Target, the KEOPS complex subunit Cgi121 from a Thermoproteota archaeon: MDVFRTSEGYIAVMALKLSEPLNEIPENLFEGLKVVLTRSSSVASSRHAAIAAYRALRAFKEGKNITRNLESEVAVCLTGERQIHKALKRTNPIGADKVVSIVVSAQPMEWNKLSAKVCETLKAAEIDEFGPLQELAKDFGVENILSCSERLELIIVEKSALVELER

Starting design, an 87-residue minibinder: GLTRAERTYRRELREVKELLEKIFRAIQDLVIAGKTKEEVEKQFNEYLEEGERIIREKGFAPIMLKKFEDVHNIYKNDILDVVLANR

The predicted pose of the binder on its target:
Amino acid sequence: MDVFRTSEGYIAVMALKLSEPLNEIPENLFEGLKVVLTRSSSVASSRHAAIAAYRALRAFKEGKNITRNLESEVAVCLTGERQIHKALKRTNPIGADKVVSIVVSAQPMEWNKLSAKVCETLKAAEIDEFGPLQELAKDFGVENILSCSERLELIIVEKSALVELER
Amino acid sequence: GLTRAERTYRRELREVKELLEKIFRAIQDLVIAGKTKEEVEKQFNEYLEEGERIIREKGFAPIMLKKFEDVHNIYKNDILDVVLANR
């Protein structure tokens, strides 16, 4: 689990392997926390997820959001898709056996307890794997840029922000 | 088909996007090289000023300068600051 400190609070990111493909998104499982689940194939790294969540939170705070809820705004920020339905299709966790959990908390927490709670609730194990960078590079139209994984991750994050030019 | 005004808008927007991509890639080079937050921020601000000058010299519609500045600031505040604070 990676934890990012931002001006909108703490953002905890976990890549998870589910014991079974996700059938439904659990409701009200985390008291007082904002939780977003996304298909792991849409996420390049913990940093990509955390920045997408941060941007989504900022968009709502500033009235620049294009969606009605945090999950959908995170999907737009992760993918850089101008069309909400395309963003939702790429990020939909239903039917996936690997997901990324993004938890937003206003206060610092016992992070090991949060990790255990998320895994127990989702019947999951934490893994080190995110989405395949080559397929993600293709989704962002940068498959022809030969670069190390660190650089490619930063390019993917950059591309997701460039959607703002088309607002 | 697209009108002349729509074609001009799309061309200018594409050029602004390309300029931002060049700036962000140059900043990524500094980040990967391990430059300090202060060094990266100084260079990022210089690129903002240079980009504004380029857009003004090209005579683009006034909205293009605002879009450049807005996206440049979004990248700084929502991406770069998070990246630099969580190295």

The site on the target was mostly helical, with a strand at one edge carrying Phe4 and Arg5. It mixed hydrophobic side chains (Ile51, Leu154, Ile155, Leu162, Leu165) with charged ones (Arg55, Arg58, Arg151, Glu158, Lys159, Glu164). The binder met it with its first and third helices and its C-terminal loop.

All structures and outcomes here were computed predictions, never measured in an assay. Each candidate carried one substitution in the binder and was compared with the baseline, the best design up to then.

## Candidate 1: position 74

According to the model, leucine in place of Ile74 likely enhanced binding, and it entered the baseline. Both isomers packed from the third helix against target Glu164, and binder Gln28 lost its hydrogen bond to target Arg151. These contacts did not explain the gain, though leucine generally suits helices better.

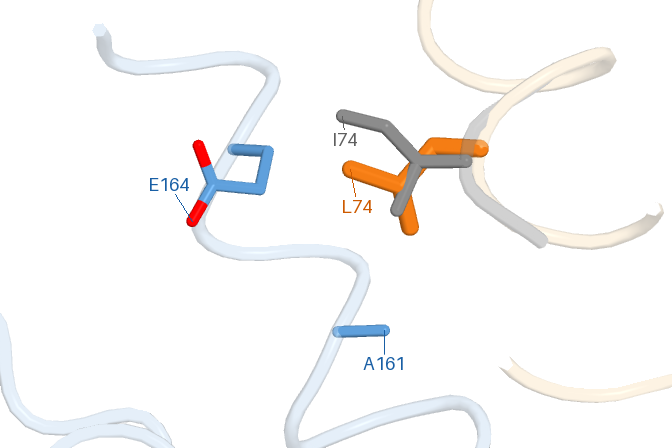
Leucine (orange) in place of Ile74 (gray), with target Ala161 and Glu164 (blue). In every panel, a dashed line is a polar contact in that particular model; the text follows the consensus of the predictions, so the two can differ.

## Candidate 2: position 36

With serine in place of Thr36, predicted affinity was higher, and the substitution was kept. Neither loop residue made steady contact with the target, so the interface offered no explanation.

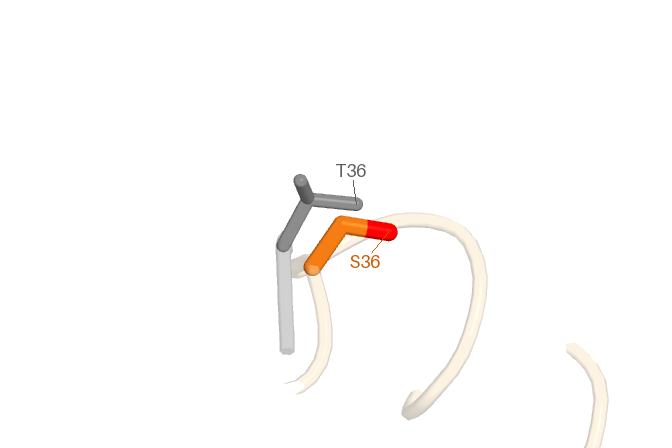
Serine in place of Thr36, with no target residue near enough to draw.

## Candidate 3: position 25

Owing to asparagine in place of Arg25, the modelled complex weakened greatly, and the baseline stood. From the first helix, arginine had lain against target Ile155 and formed a salt bridge with target Glu158. Asparagine, short and neutral, merely grazed target Arg151. New hydrogen bonds from binder Gln28 and Tyr75 apparently could not compensate.

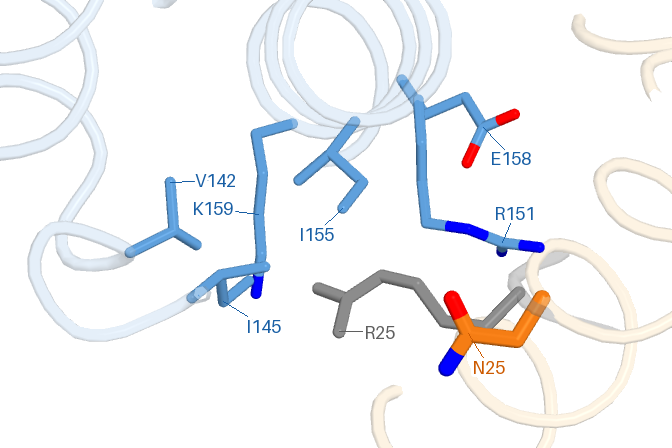
Asparagine in place of Arg25, with target Arg151, Ile155, Glu158 and Lys159.

## Candidate 4: position 82

Methionine in place of Val82 gave a looser predicted grip and was set aside. Valine, in the third helix, had rested on target Ile51 and Tyr54. Methionine also reached target Phe4, Thr6 and Ala50, but ordering its flexible chain may have cost more than the added contact returned.

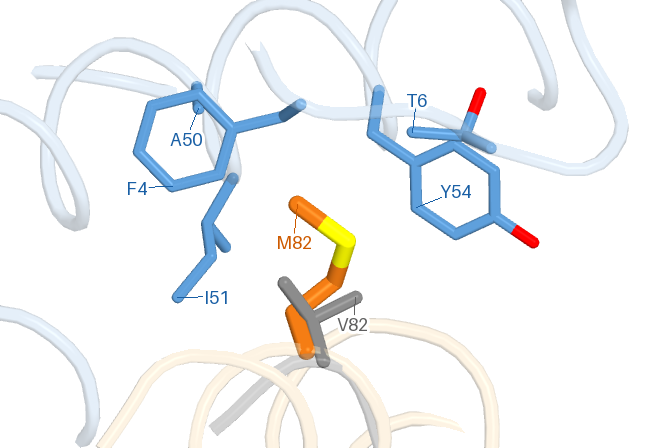
Methionine in place of Val82, with target Phe4, Thr6, Ala50, Ile51 and Tyr54.

## Candidate 5: position 67

The model indicated that tryptophan in place of Lys67 likely diminished binding, so lysine stayed. This third-helix lysine had hydrogen-bonded to the backbone of target Leu165. Tryptophan packed against that residue instead, while binder Leu13 and Leu20 lost contact with it, suggesting that the bulky ring disturbed the fit.

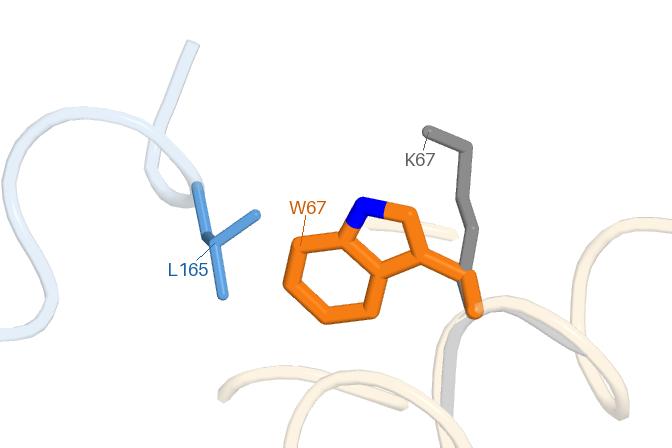
Tryptophan in place of Lys67, the old binder laid onto the new pose, with target Leu165.

## Candidate 6: position 28

With glutamate in place of Gln28, computed affinity was lower, and the baseline held. Glutamine, in the first helix, had touched target Leu154 and hydrogen-bonded to target Glu158. Glutamate gained a salt bridge with target Arg151 but exchanged that hydrogen bond for a negative charge beside Glu158, probably a net penalty.

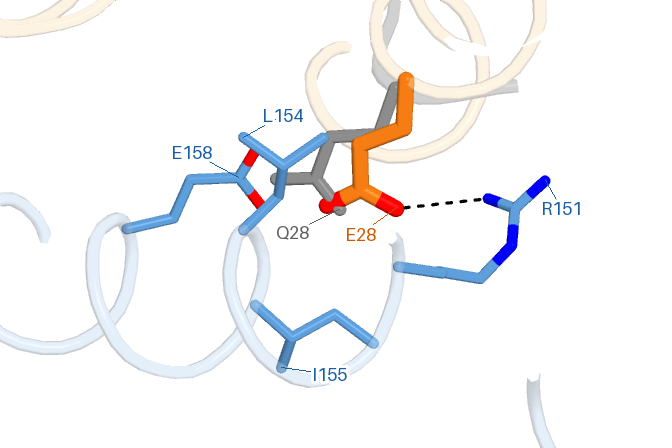
Glutamate in place of Gln28, with target Arg151, Leu154, Ile155 and Glu158.

## Candidate 7: position 85

Asparagine in place of Ala85 strengthened the predicted complex and was carried forward. At the end of the third helix, neither residue touched the target consistently, leaving the gain unexplained.

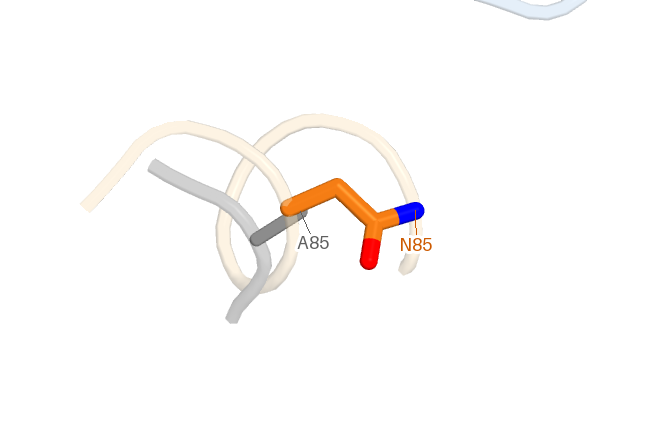
Asparagine in place of Ala85, with no target residue in range.

## Candidate 8: position 28

On the updated baseline, glutamate in place of Gln28 loosened the modelled grip and was not adopted. It again paired with target Arg151 while sitting close to target Glu158, which supported the inference that like charges opposed each other there.

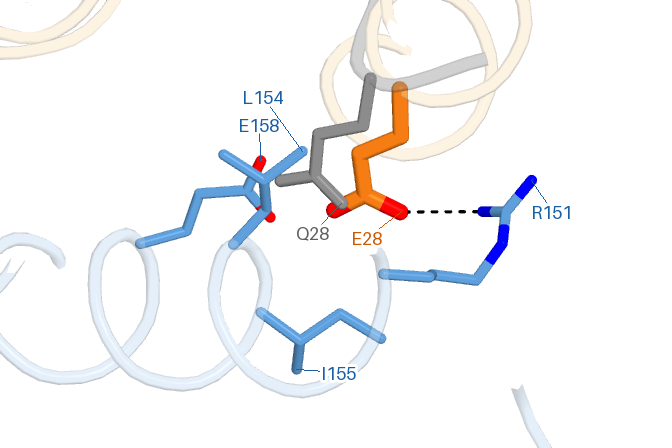
Glutamate in place of Gln28, among target Arg151, Leu154, Ile155 and Glu158.

## Candidate 9: position 86

By the model's account, glycine in place of Asn86 likely diminished binding severely, and asparagine was retained. From the C-terminal loop, asparagine had packed against target Phe4 and hydrogen-bonded to the backbone of target Arg5. Glycine lost the bond and only brushed Phe4, perhaps leaving the tail poorly fitted to the strand.

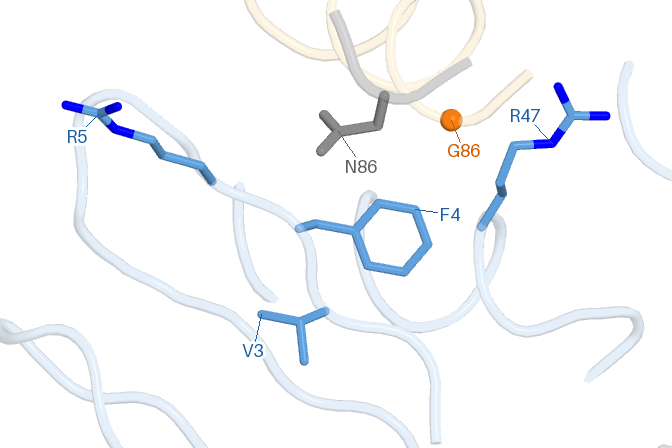
Glycine in place of Asn86, with target Val3, Phe4, Arg5 and Arg47.

## Candidate 10: position 25

With valine in place of Arg25, predicted affinity was far lower, and the baseline was unchanged. Valine scarcely reached target Arg151 and gave up the contacts with target Ile155 and Glu158. A small hydrophobic group apparently could not replace arginine's length and charge.

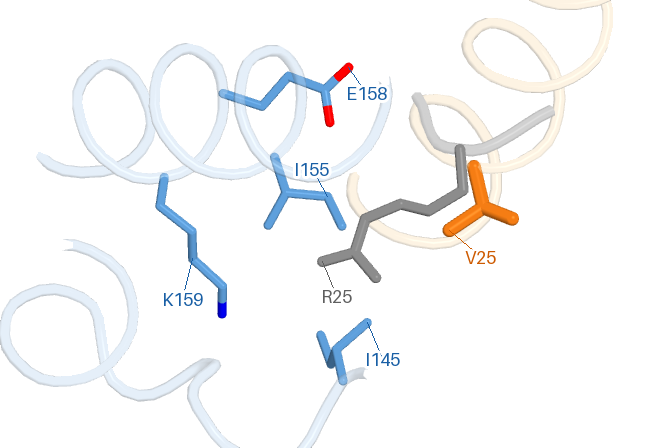
Valine in place of Arg25, with target Ile145, Ile155, Glu158 and Lys159.

## Candidate 11: position 5

Lysine in place of Ala5 left the modelled complex about as stable as before and was not taken up. Near the start of the binder's first helix, neither side chain had a steady partner on the target.

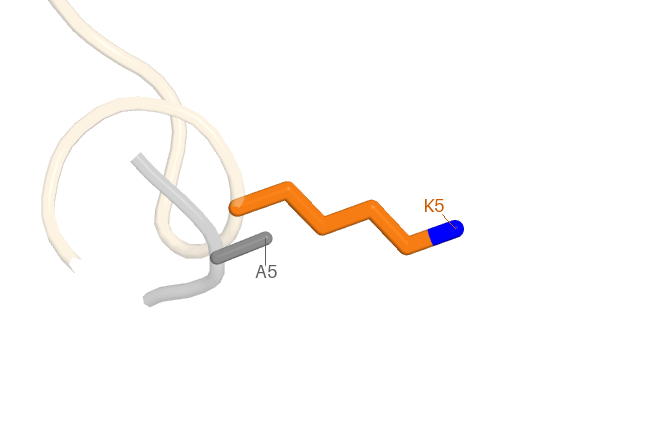
Lysine in place of Ala5, with no target residue close enough to show.

## Candidate 12: position 17

Arginine in place of Lys17 made the predicted grip looser, so lysine remained. Both packed from the first helix against target Leu165. Arginine added a salt bridge with target Glu166 and avoided the like charge of target Lys159, so the contacts did not account for the decline.

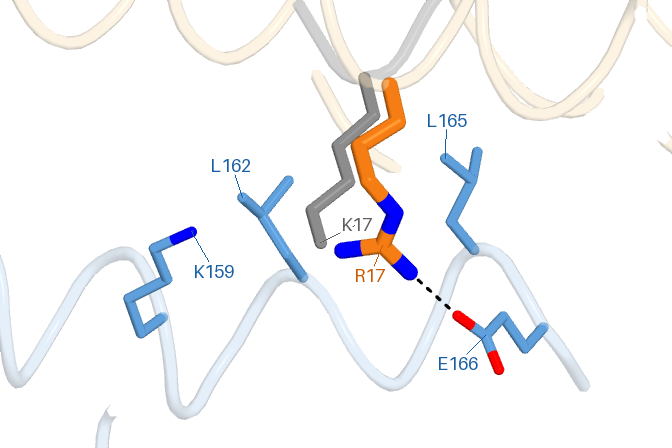
Arginine in place of Lys17, with target Lys159, Leu162, Leu165 and Glu166.

## Candidate 13: position 25

From what the model showed, tyrosine in place of Arg25 likely diminished binding sharply, and it was dropped. The new residue packed against target Arg151 and made a backbone hydrogen bond with it, but no longer engaged target Ile155 or Glu158. Bulk alone seemed no substitute for the salt bridge.

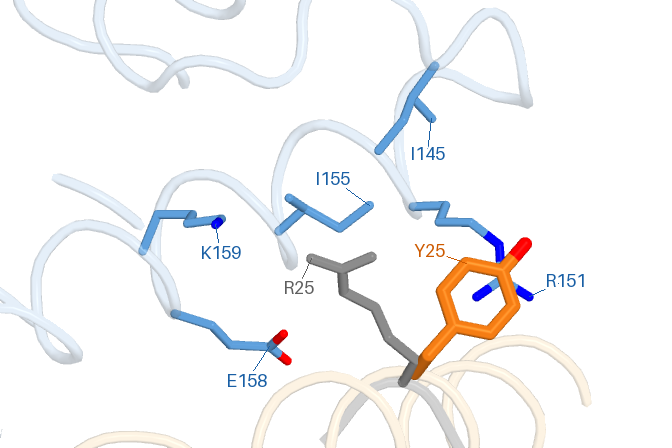
Tyrosine in place of Arg25, with target Arg151, Ile155, Glu158 and Lys159.

## Candidate 14: position 71

With tyrosine in place of Val71, computed affinity was higher, and this candidate became the baseline. Valine, in the third helix, had touched target Glu164 and Leu165. Tyrosine kept the packing against Leu165 and hydrogen-bonded to its backbone, while binder Leu74 gained contact with target Ala161. These additions plausibly outweighed the withdrawal of binder Leu13 and Lys17 from Leu165.

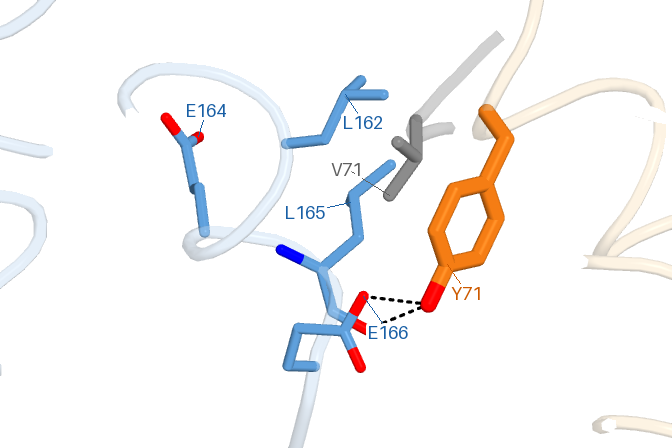
Tyrosine in place of Val71, with target Leu162, Glu164, Leu165 and Glu166.

## Candidate 15: position 86

Owing to tyrosine in place of Asn86, the predicted complex weakened greatly, and the baseline stood. Tyrosine preserved the packing against target Phe4 and the bond to target Arg5's backbone, and also touched target Arg47. That bond was therefore not sufficient. Binder Ile32 lost contact with target Leu154, hinting that the larger ring shifted the fit.

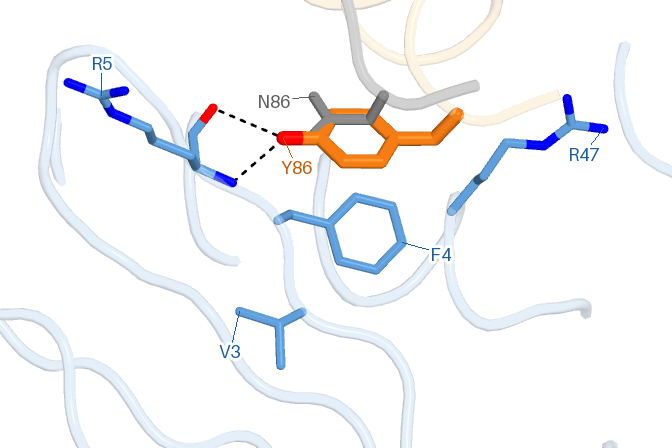
Tyrosine in place of Asn86, with target Val3, Phe4, Arg5 and Arg47.

## Candidate 16: position 29

Glutamate in place of Asp29 loosened the modelled grip and was passed over. Both acids formed a salt bridge from the first helix to target Arg151, but binder Arg25 lost its packing against that residue. The extra methylene may have upset the local geometry.

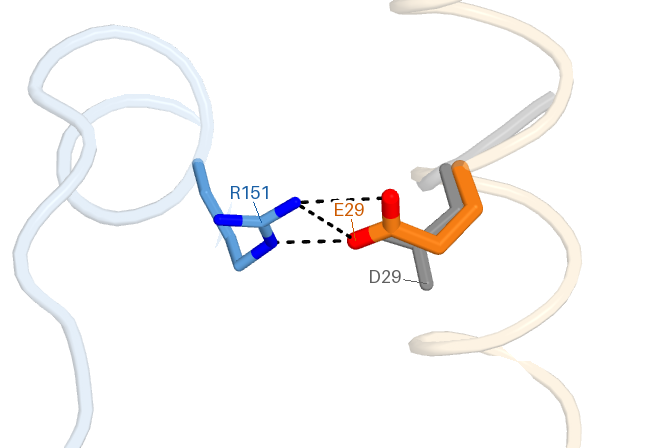
Glutamate in place of Asp29, with target Arg151.

## Candidate 17: position 25

The model suggested that serine in place of Arg25 likely reduced binding by a wide margin, so arginine stayed. Serine hydrogen-bonded to target Arg151 but, like the other replacements here, lost the Ile155 packing and Glu158 salt bridge on the target. That shared loss was the likeliest cause.

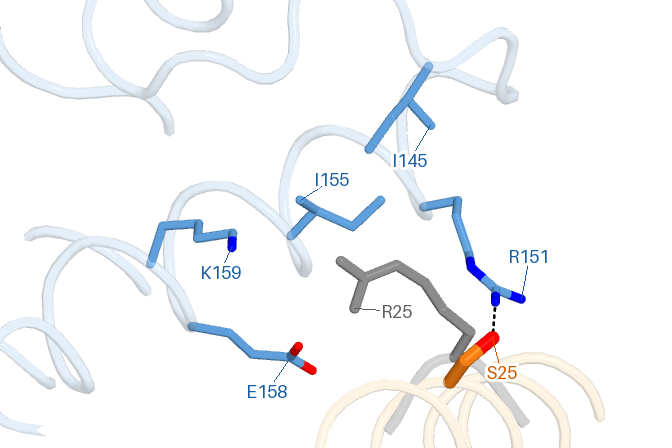
Serine in place of Arg25, with target Arg151, Ile155, Glu158 and Lys159.

## Candidate 18: position 78

With glutamate in place of Asp78, predicted affinity was lower, and aspartate was kept. Either acid formed salt bridges from the third helix to target Arg55 and Arg58. With the longer one, binder Leu74 lost contact with target Ala161 and Leu162, which may have been the cost.

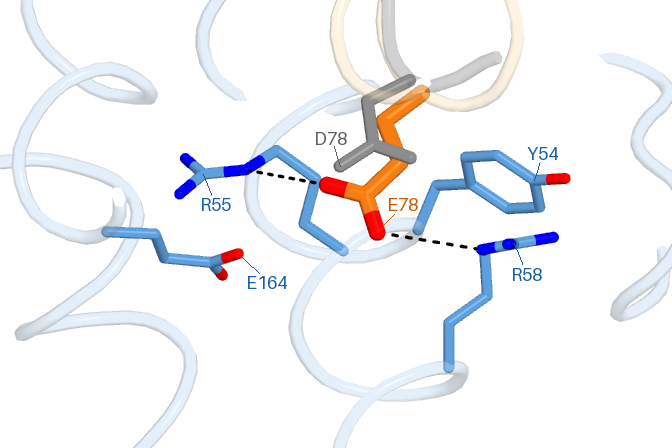
Glutamate in place of Asp78, with target Tyr54, Arg55, Arg58 and Glu164.

## The resulting design

Candidate 14 was the best overall, combining Ser36, Tyr71, Leu74 and Asn85. It was predicted to bind far better than the starting design, with a confidently modelled interface.

Final sequence: GLTRAERTYRRELREVKELLEKIFRAIQDLVIAGKSKEEVEKQFNEYLEEGERIIREKGFAPIMLKKFEDYHNLYKNDILDVVLNNR

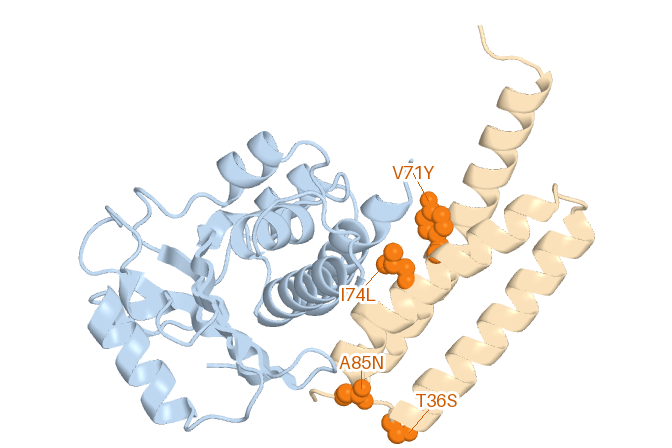
The final complex, with the target pale blue, the binder pale orange and side chains differing from the start as orange spheres.

## What the predictions favored

On the binder's first helix, the predictions favored a long, positive side chain at 25, reaching across target Ile155 to Glu158, and a neutral hydrogen-bond donor at 28. Short acids suited 29, facing target Arg151, and third-helix position 78, facing target Arg55 and Arg58.

Elsewhere on the third helix, they favored tyrosine at 71 for the backbone of target Leu165, leucine at 74 beside it, and compact valine at 82 against target Ile51 and Tyr54. Asparagine suited 86 at the target's strand. Binder Phe24, Ile32, Tyr75 and Ile79 supplied further packing but were never varied.

The predictions argued most strongly against replacing binder Arg25 or Asn86. They also disfavored an acid at 28, longer acids at 29 and 78, and larger side chains at 17, 67 and 82, even when these added contacts.